Reshaping a minibinder for a bacterial sigma factor

The target is a sigma-70 family RNA polymerase sigma factor from an Omnitrophica bacterium, possibly just one domain of it. Sigma factors direct RNA polymerase to promoters.

Target sequence: MEDASREELFRAWIEDYGGVISKIVRAYTFNRQDEDDLFQEVALQLWMSIPAFEGRSKPSTWIYKVALNTAFVWKRKEGKHPKETDASAVENEIDGMGLTPARAAENREDLDWLYEELRKLNKVNRSILLLYLEDLSYREMGEILGLSETNVGARLSRLKSRLADEYARRAK

Starting binder, 75 residues: MSENEKIRAELREDIEELDKQIDALDKEKKEFLEKAEKSGSKSKEEVKKGKKRFDARLDYLFNLLDDKNDLIKQL

Structure prediction before any mutation:
């Protein structure tokens, strides 16, 4: 691929999907410095991936795969000594729970709670919930994560039940 | 075939079997909940306990599958 075309495609990807990348990165980090570092790593991996992309899949599916795979590798390297700091709130970035910026103002405590719960999930379940919140189909989630549609469906059902139980307990 | 490739093949067979067990268990859970809804013979507490037992069994299988997938990636 020509360098000018590659740069143009990369720039479009960051512009169009930077928000989604930020949501993924924040779910796999515990502080701003690691957030920024992982975002930069995802951006590098996306740049390096462009020759292999070849335009055969949707850009969104490719970007989710690259971002999640990058986060998994990064998380594995950090698994020795993950930095635990204040829980970071990811404001206005969870749309799949029916939260919009306006509704997020009414549900700030619920959003903070959701990110707390997200960080307690293992990397696979966390990814499934993140992709669900982006309104991906079970088939798309399975393609991205290498899981069967039935497995994705069973996990989502379990995750939603767990979140409902934890939410009810929180009100006490 | 290298030792790692033999181990990978065994892990993939294990994962396939775990997927079948997860599918079967999820189906049993759905049948339990559907029967409880239609008959009304079980109290809300009994239904909640049954669902919790199914979910615990599913969580166990999910964890086994994820561990095996992680091992493949390390080989």
């Amino acid at each position: 691929m020509e360098d000018a075309s590659r740069e143009e495609l990369f720039r479009a990807w960051i512009e169009d999907y930077g928000g989604v990348i930020s949501k993924i990165v924040r779910a796999y980090t515990f502080n701003r410095q690691d957030e920024d570092d992982l975002f930069q790593e995802v951006a590098l991996q996306l740049w390096m991936s462009i020759p292999a992309f070849e335009g055969r899949s949707k850009p969104s599916t490719w970007i989710y795969k690259v971002a999640l795979n990058t986060a998994f590798v990064w998380k594995r390297k950090e698994g020795k000594h993950p930095k635990e700091t204040d829980a970071s709130a990811v404001e206005n970035e969870i749309d799949g729970m029916g939260l919009t910026p306006a509704r997020a103002a009414e549900n700030r405590e619920d959003l903070d709670w959701l990110y707390e719960e997200l960080r307690k999930l293992n990397k696979v379940n966390r990814s499934i919930l993140l992709l669900y919140l982006e309104d991906l189909s079970y088939r798309e989630m399975g393609e991205i994560l290498g899981l069967s549609e039935t497995n994705v469906g069973a996990r989502l059902s379990r995750l939603k039940s767990r979140l409902a139980d934890e939410y009810a307990r929180r009100a006490k | 075939m290298s030792e790692n490739e033999k181990i990978r093949a065994e892990l993939r067979e294990d994962i396939e079997e775990l997927d079948k067990q997860i599918d079967a268990l999820d189906k049993e859970k759905k049948e339990f909940l559907e029967k409880a809804e239609k008959s009304g013979s079980k109290s809300k507490e009994e239904v909640k306990k049954g669902k919790k037992r199914f979910d615990a069994r599913l969580d166990y299988l999910f964890n086994l599958l994820d561990d095996k997938n992680d091992l493949i990636k390390q080989l």

The site spans several target helices and adjoining loops, including the stretch from Leu145 to Arg158. Initially, the binder's first helix meets the target's Thr150, Asn151 and Ala154, while its second runs past Lys123, Val124, Arg155 and Arg158. All structures and outcomes here come from comparing computer predictions, with nothing measured. Every change is made to the binder, starting from the running best.

1. Tighter or looser predicted binding after Asp26Thr? Result: Looser. The binder's Asp26, in the first helix, rests against the target's Ala154. Threonine is uncharged and branched, but the variant cannot be placed reliably, so the cause is unclear. The starting design stays.

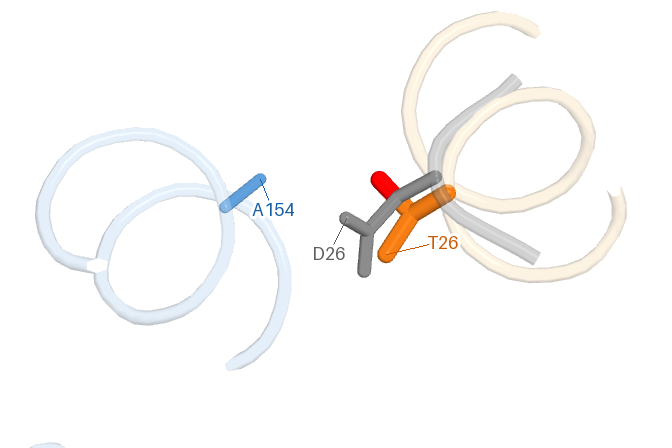
Asp26Thr near the target's Ala154, with the old side chain gray, the new one orange and target residues blue. Only one of the repeated predictions is pictured each time, with dashes for its possible hydrogen bonds; the description keeps to bonds found in a majority of the models.

2. Is the Asp19Asn + Phe62Trp variant predicted to bind less well than the running best? Result: Yes, weaker binding is predicted. In the first helix, Asp19 hydrogen-bonds to the target's Asn151; in the second, Phe62 lies against the target's Ala154 and Arg155. No trustworthy arrangement emerges for the variant, leaving neither change individually to blame. Both are dropped.

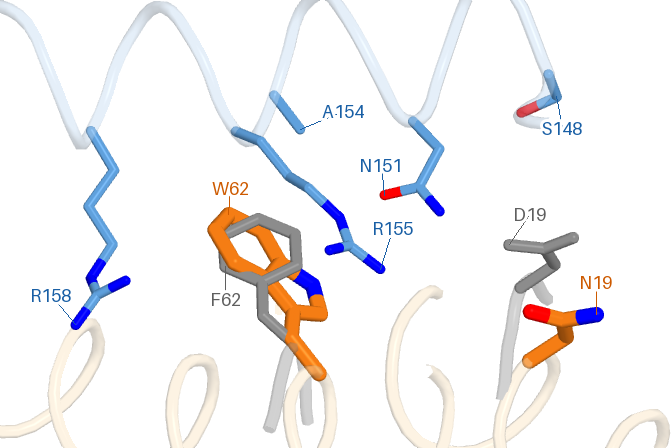
Phe62Trp and Asp19Asn with the target's Ser148, Asn151, Ala154, Arg155 and Arg158.

3. Is modelled binding worse or better with Asp19Asn + Phe62Trp + Lys73Trp? Result: Better. The second helix's Lys73 only grazes the target's Phe72, whereas Trp73 settles against Phe72 and Leu145. The binder shifts: Asn19 hydrogen-bonds to the target backbone at Gly146 and Ser148, and Trp62 adds a hydrogen bond to Asn151 and contact with Arg158. The binder's Asp23 gains a bond to the target's Ser148, while its Lys51 loses one to Ser161. Only Lys73Trp separates this round from the previous one, suggesting that the large ring anchors this combination on a hydrophobic patch. All three changes carry forward.

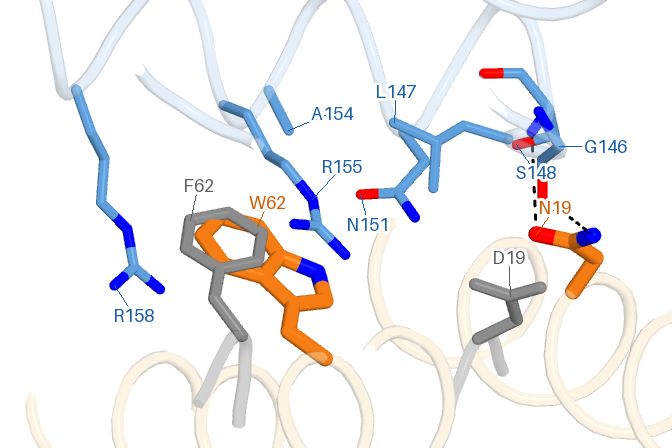
Phe62Trp and Asp19Asn with the target's Gly146 to Ser148, Asn151, Ala154, Arg155 and Arg158.

4. Before ordering Leu65Gln + Leu71Ala, should we expect it to hurt binding? Result: Yes, predicted binding suffers. Both positions are in the second helix. Gln65 retains leucine's contact with the target's Leu147 and adds hydrogen bonds to Asn151 and Arg155, though the binder's Asn69 loses its bonds to the target backbone at Leu145 and Gly146. Position 71 has no lasting target contact either way. The contacts leave the loss unexplained, and neither change is kept.

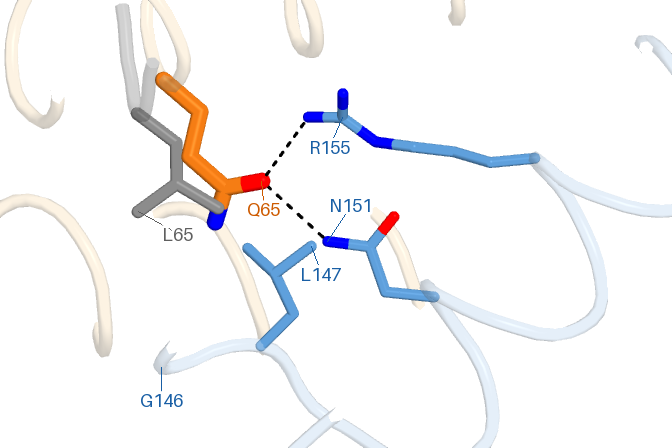
Leu65Gln with the target's Gly146, Leu147, Asn151 and Arg155.

5. Does Ile15Val + Asn19Phe + Asp70Gln hurt the binder's predicted binding? Result: Yes, it hurts. Ile15, in the first helix, just brushes the target's Gly146. Phenylalanine cannot make Asn19's side-chain hydrogen bonds, and glutamine cannot reproduce Asp70's salt bridge from the second helix to the target's Lys123. Either loss could matter, but the variant's placement is uncertain. The running best stands.

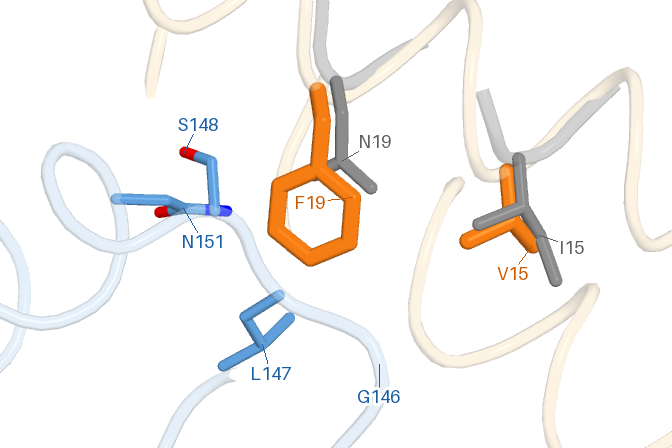
Asn19Phe and Ile15Val, overlaid on the earlier design's pose, with the target's Gly146 to Ser148 and Asn151.

6. Does Asp26Thr + Leu65Gln weaken or strengthen the computed association? Result: It strengthens it. Thr26 lies against the target's Thr150, as Asp26 has since the shift. Gln65 again bonds to the target's Asn151 and Arg155, and the binder's Asn19 and Asp66 gain bonds to Asn151 and Asn122, respectively. An amide plausibly suits this polar cluster. Yet round 4 shows the same new bonds, so either Thr26 helps here or Ala71 costs something there, perhaps within the binder's fold, or both. The pair is kept.

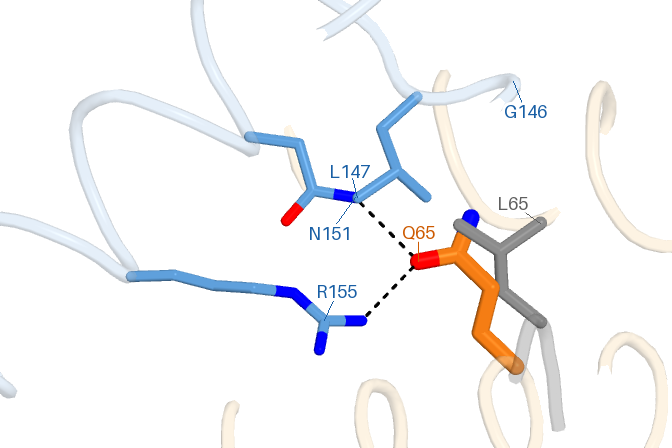
Leu65Gln beside the target's Gly146, Leu147, Asn151 and Arg155.

7. Is binding predicted to be tighter or looser after Trp62Phe + Gln74Ala? Result: Much looser. Phe62 still covers the target's Ala154 and Arg155, but without tryptophan's larger ring and NH group it loses Arg158 and the hydrogen bond to Asn151. Near the binder's C-terminus, Ala74 scarcely reaches the target's Arg76, which Gln74 leans on. Both losses may contribute, and the pair is discarded.

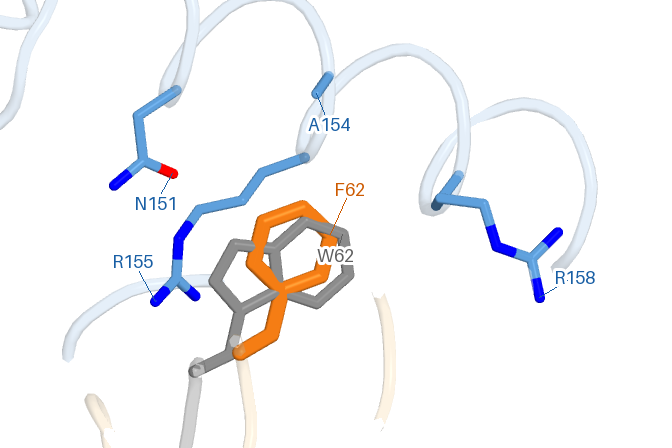
Trp62Phe with the target's Asn151, Ala154, Arg155 and Arg158.

8. Is weaker binding expected from Ile22Met + Gln65Leu? Result: Yes, far weaker binding is predicted. Ile22, in the first helix, presses against the target's Asn151. Methionine is more flexible, and leucine cannot supply Gln65's hydrogen bonds to the target's Asn151 and Arg155. Disturbing two neighbors of Asn151 may be costly, though there is no dependable pose to confirm it. Neither change stays.

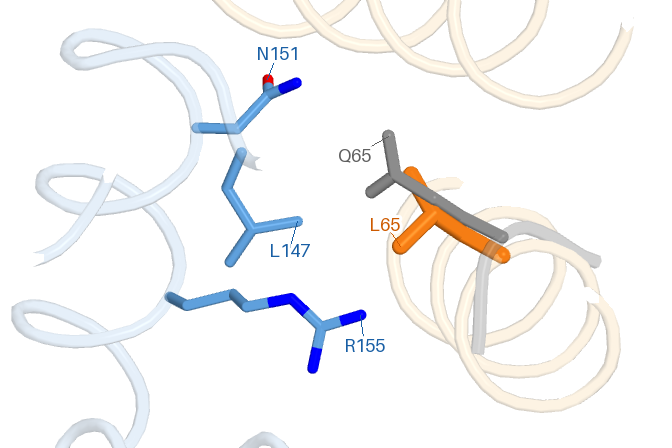
Gln65Leu with the target's Leu147, Asn151 and Arg155.

9. Is predicted binding worse or better with Trp62Met + Asp66Asn + Leu71Ala? Result: Far worse. Met62 keeps contact with the target's Ala154 and Arg155 but gives up Asn151 and Arg158. Asn66 trades the second helix's salt bridge to the target's Arg155 for a hydrogen bond and loses the bond to Asn122. Ala71 remains off the interface. Losing both ring and charge is a plausible cause, but their shares cannot be separated. All three are set aside.

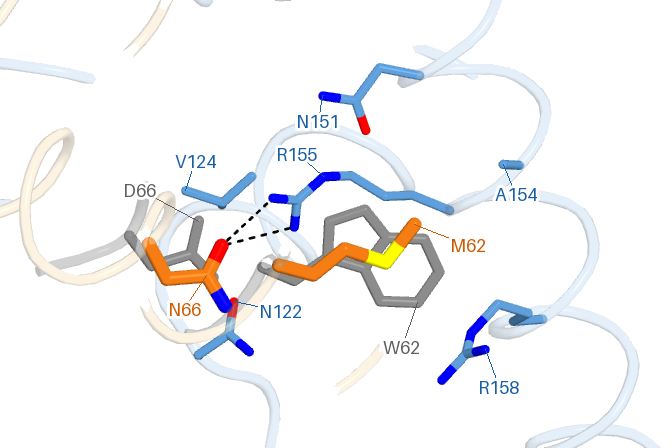
Trp62Met and Asp66Asn with the target's Asn122, Val124, Asn151, Ala154, Arg155 and Arg158.

10. Before Asp23Asn goes on the order sheet, is it expected to hurt binding? Result: Yes, predicted binding suffers badly. Both side chains, projecting from the first helix, hydrogen-bond to the target's Ser148 and touch Thr150, so the contacts do not explain the drop. A carboxylate may be the stronger acceptor here, near the start of a target helix where negative charge is often favorable. Asp23 stays.

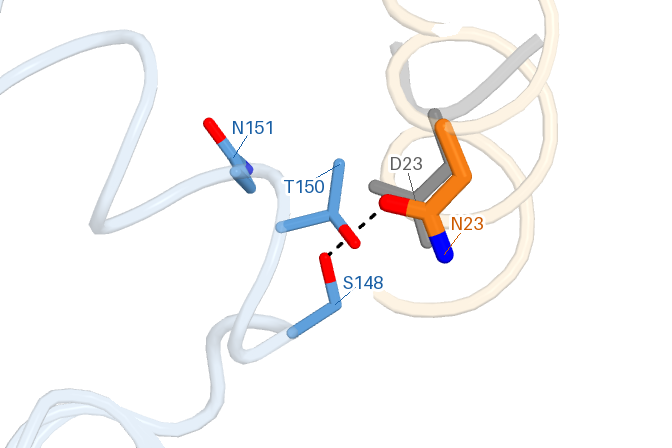
Asp23Asn with the target's Ser148, Thr150 and Asn151.

11. Does Ile15Tyr + Asn19Asp + Asp66Pro hurt modelled binding? Result: Yes, severely. Tyrosine adds bulk near the target's Gly146, and aspartate lacks Asn19's side-chain hydrogen-bond donor. Proline removes Asp66's charge, which pairs with the target's Arg155, and may kink the second helix. These remain possibilities, since no convincing complex is predicted. The changes are dropped.

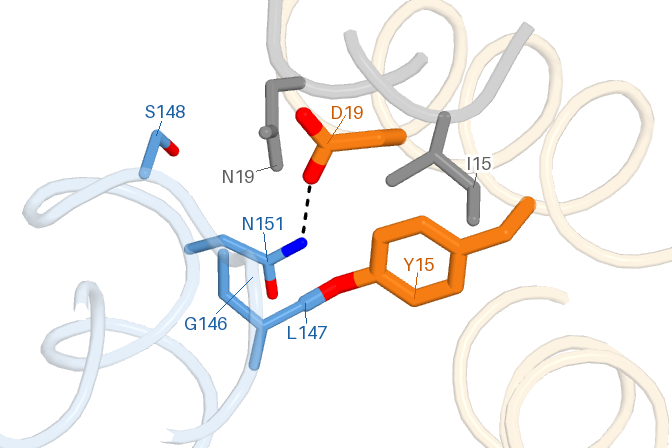
Asn19Asp and Ile15Tyr with the target's Gly146 to Ser148 and Asn151.

12. Is Asn19Asp + Asp59Gln predicted to weaken or strengthen the association? Result: It weakens it. Asp19 keeps hydrogen bonds to the target's Ser148 and Asn151 but loses the one to Gly146's backbone, consistent with a carboxylate being unable to donate to a carbonyl. In the second helix, Gln59 makes only a hydrogen bond to the target's Arg158, where Asp59 forms a salt bridge. Either could account for the loss, and neither is kept.

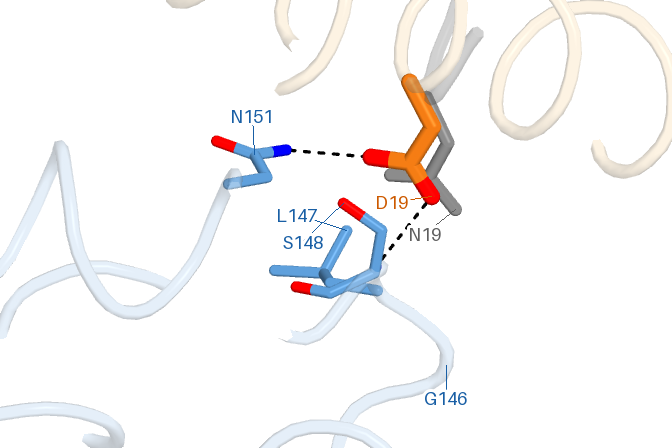
Asn19Asp with the target's Gly146 to Ser148 and Asn151.

13. Tighter or looser binding in the model after Ile15Ala? Result: Looser. Alanine loses isoleucine's glancing contact with the target's Gly146. So faint a contact hardly explains the outcome; the larger side chain may also support the binder's own packing. Ile15 remains.

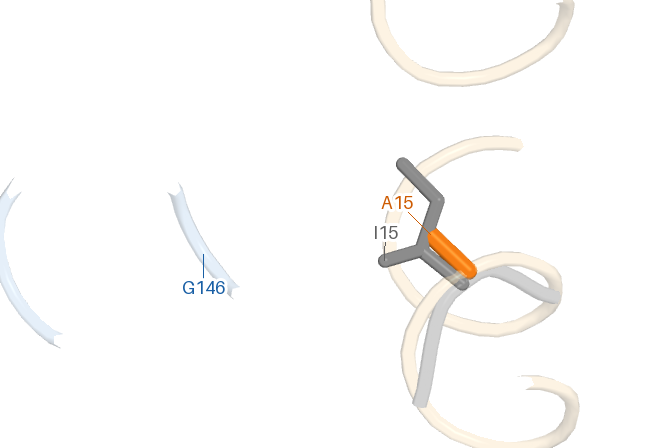
Ile15Ala near the target's Gly146.

14. Is the Asn69Phe variant expected to bind less well than the running best? Result: No, better binding is predicted. By now Asn69, in the second helix, merely skims the target's Leu145 and Leu147. Phe69 nestles against the target's Val124 and Leu147, and the binder's Trp73 gains contacts with Val73, Lys123 and Val124. The ring appears to fill a hydrophobic gap and help seat the tryptophan one turn away. It carries forward.

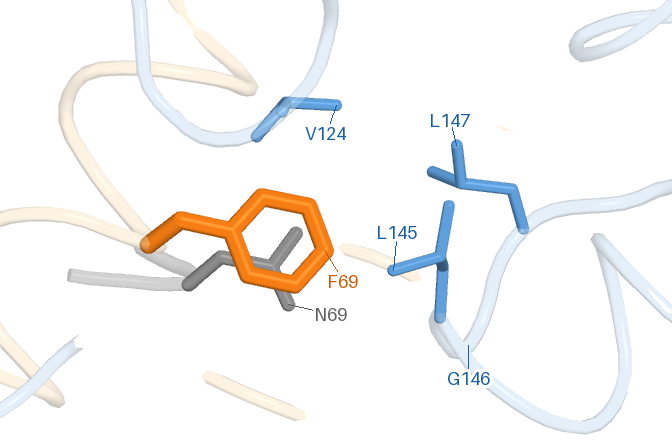
Asn69Phe with the target's Val124 and Leu145 to Leu147.

15. Is computed binding worse or better with Ile22Tyr + Asp23Gln? Result: Much worse. Tyrosine could crowd the target's Asn151, while glutamine lengthens and neutralizes the side chain that bonds to Ser148. Losing that charge echoes round 10, but the pose is too uncertain to assign a cause. The running best is unchanged.

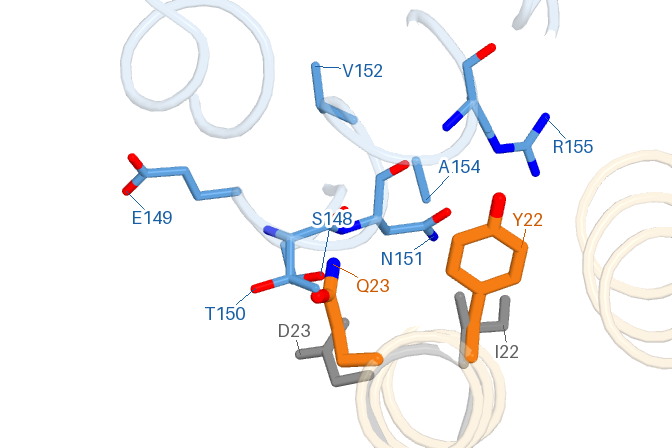
Asp23Gln and Ile22Tyr, overlaid on the earlier design's pose, with the target's Ser148 to Val152, Ala154 and Arg155.

16. Before I order Glu16Asp + Gln65Met, is it predicted to hurt binding? Result: Yes, binding is expected to suffer. Position 16, in the first helix, makes no persistent target contact with either acid. Met65 loses glutamine's hydrogen bonds and only grazes the target's Leu147, Asn151 and Arg155. That makes it the likelier cause, although it is not tested alone. Both changes are discarded.

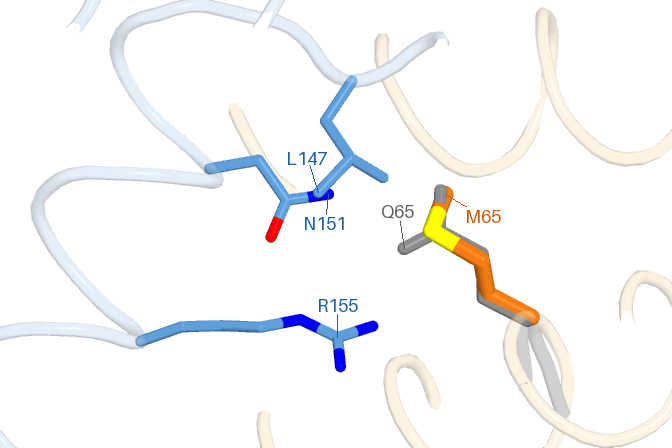
Gln65Met with the target's Leu147, Asn151 and Arg155.

17. Does Glu16Gly hurt the binder's predicted binding? Result: No, it is essentially unchanged. Neither residue holds a contact with the target, which probably explains why even glycine, usually unfavorable in a helix, is tolerated. With no gain, Glu16 stays.

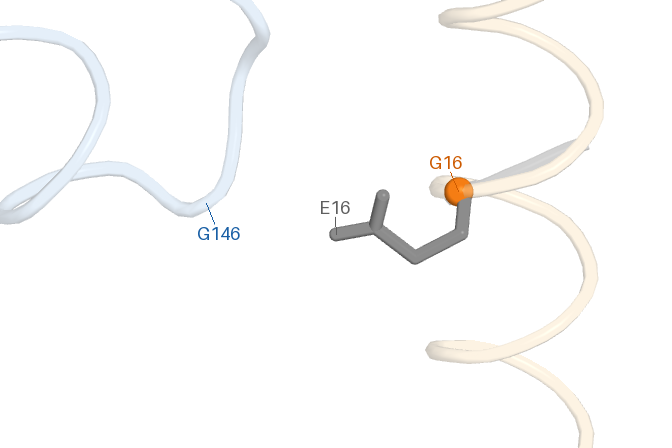
Glu16Gly with the target's Gly146.

The overall best is the round 14 design, carrying Asp19Asn + Asp26Thr + Phe62Trp + Leu65Gln + Asn69Phe + Lys73Trp. It is predicted to bind far better than the starting design, with a confidently modelled interface.

Final binder: MSENEKIRAELREDIEELNKQIDALTKEKKEFLEKAEKSGSKSKEEVKKGKKRFDARLDYLWNLQDDKFDLIWQL

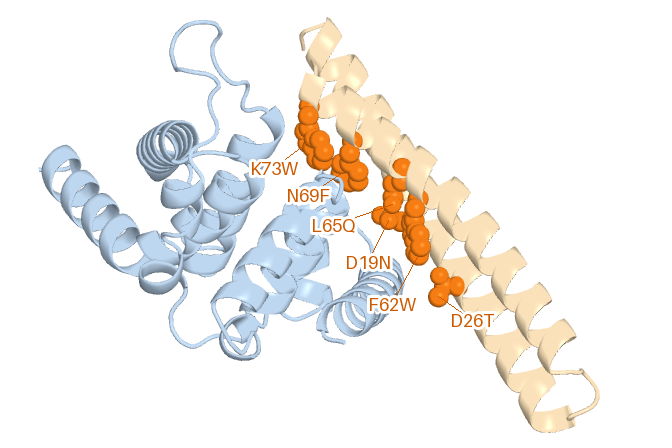
The whole final complex, with the target pale blue, the binder pale orange and side chains that differ from the start as orange spheres.

For this target, the predictions favor aromatic anchors beside a well-matched polar network. On the binder's second helix, Phe69 and Trp73 cover the patch formed by the target's Phe72, Val73, Val124 and Leu147; these two have the clearest individual support among the kept changes. Trp62 combines a broad ring with a hydrogen bond to the target's Asn151, and Gln65 bridges Asn151 and Arg155. The binder's Asp55 and Asp59 pair with the target's Arg158, and its Asp66 with Arg155.

On the first helix, the predictions favor an amide at 19 for the target's Gly146 to Ser148 loop, aspartate at 23 for Ser148, and retaining Ile15. The binder's Ile22 and Thr26 rest against the target's Asn151 and Thr150, though their separate contributions are unresolved, and position 16 appears tolerant. The predictions argue most directly against neutralizing Asp23 or trimming Ile15 to alanine. On evidence from combined changes, they also discourage shrinking Trp62, making position 65 hydrophobic again, and removing the acids at 59 and 66.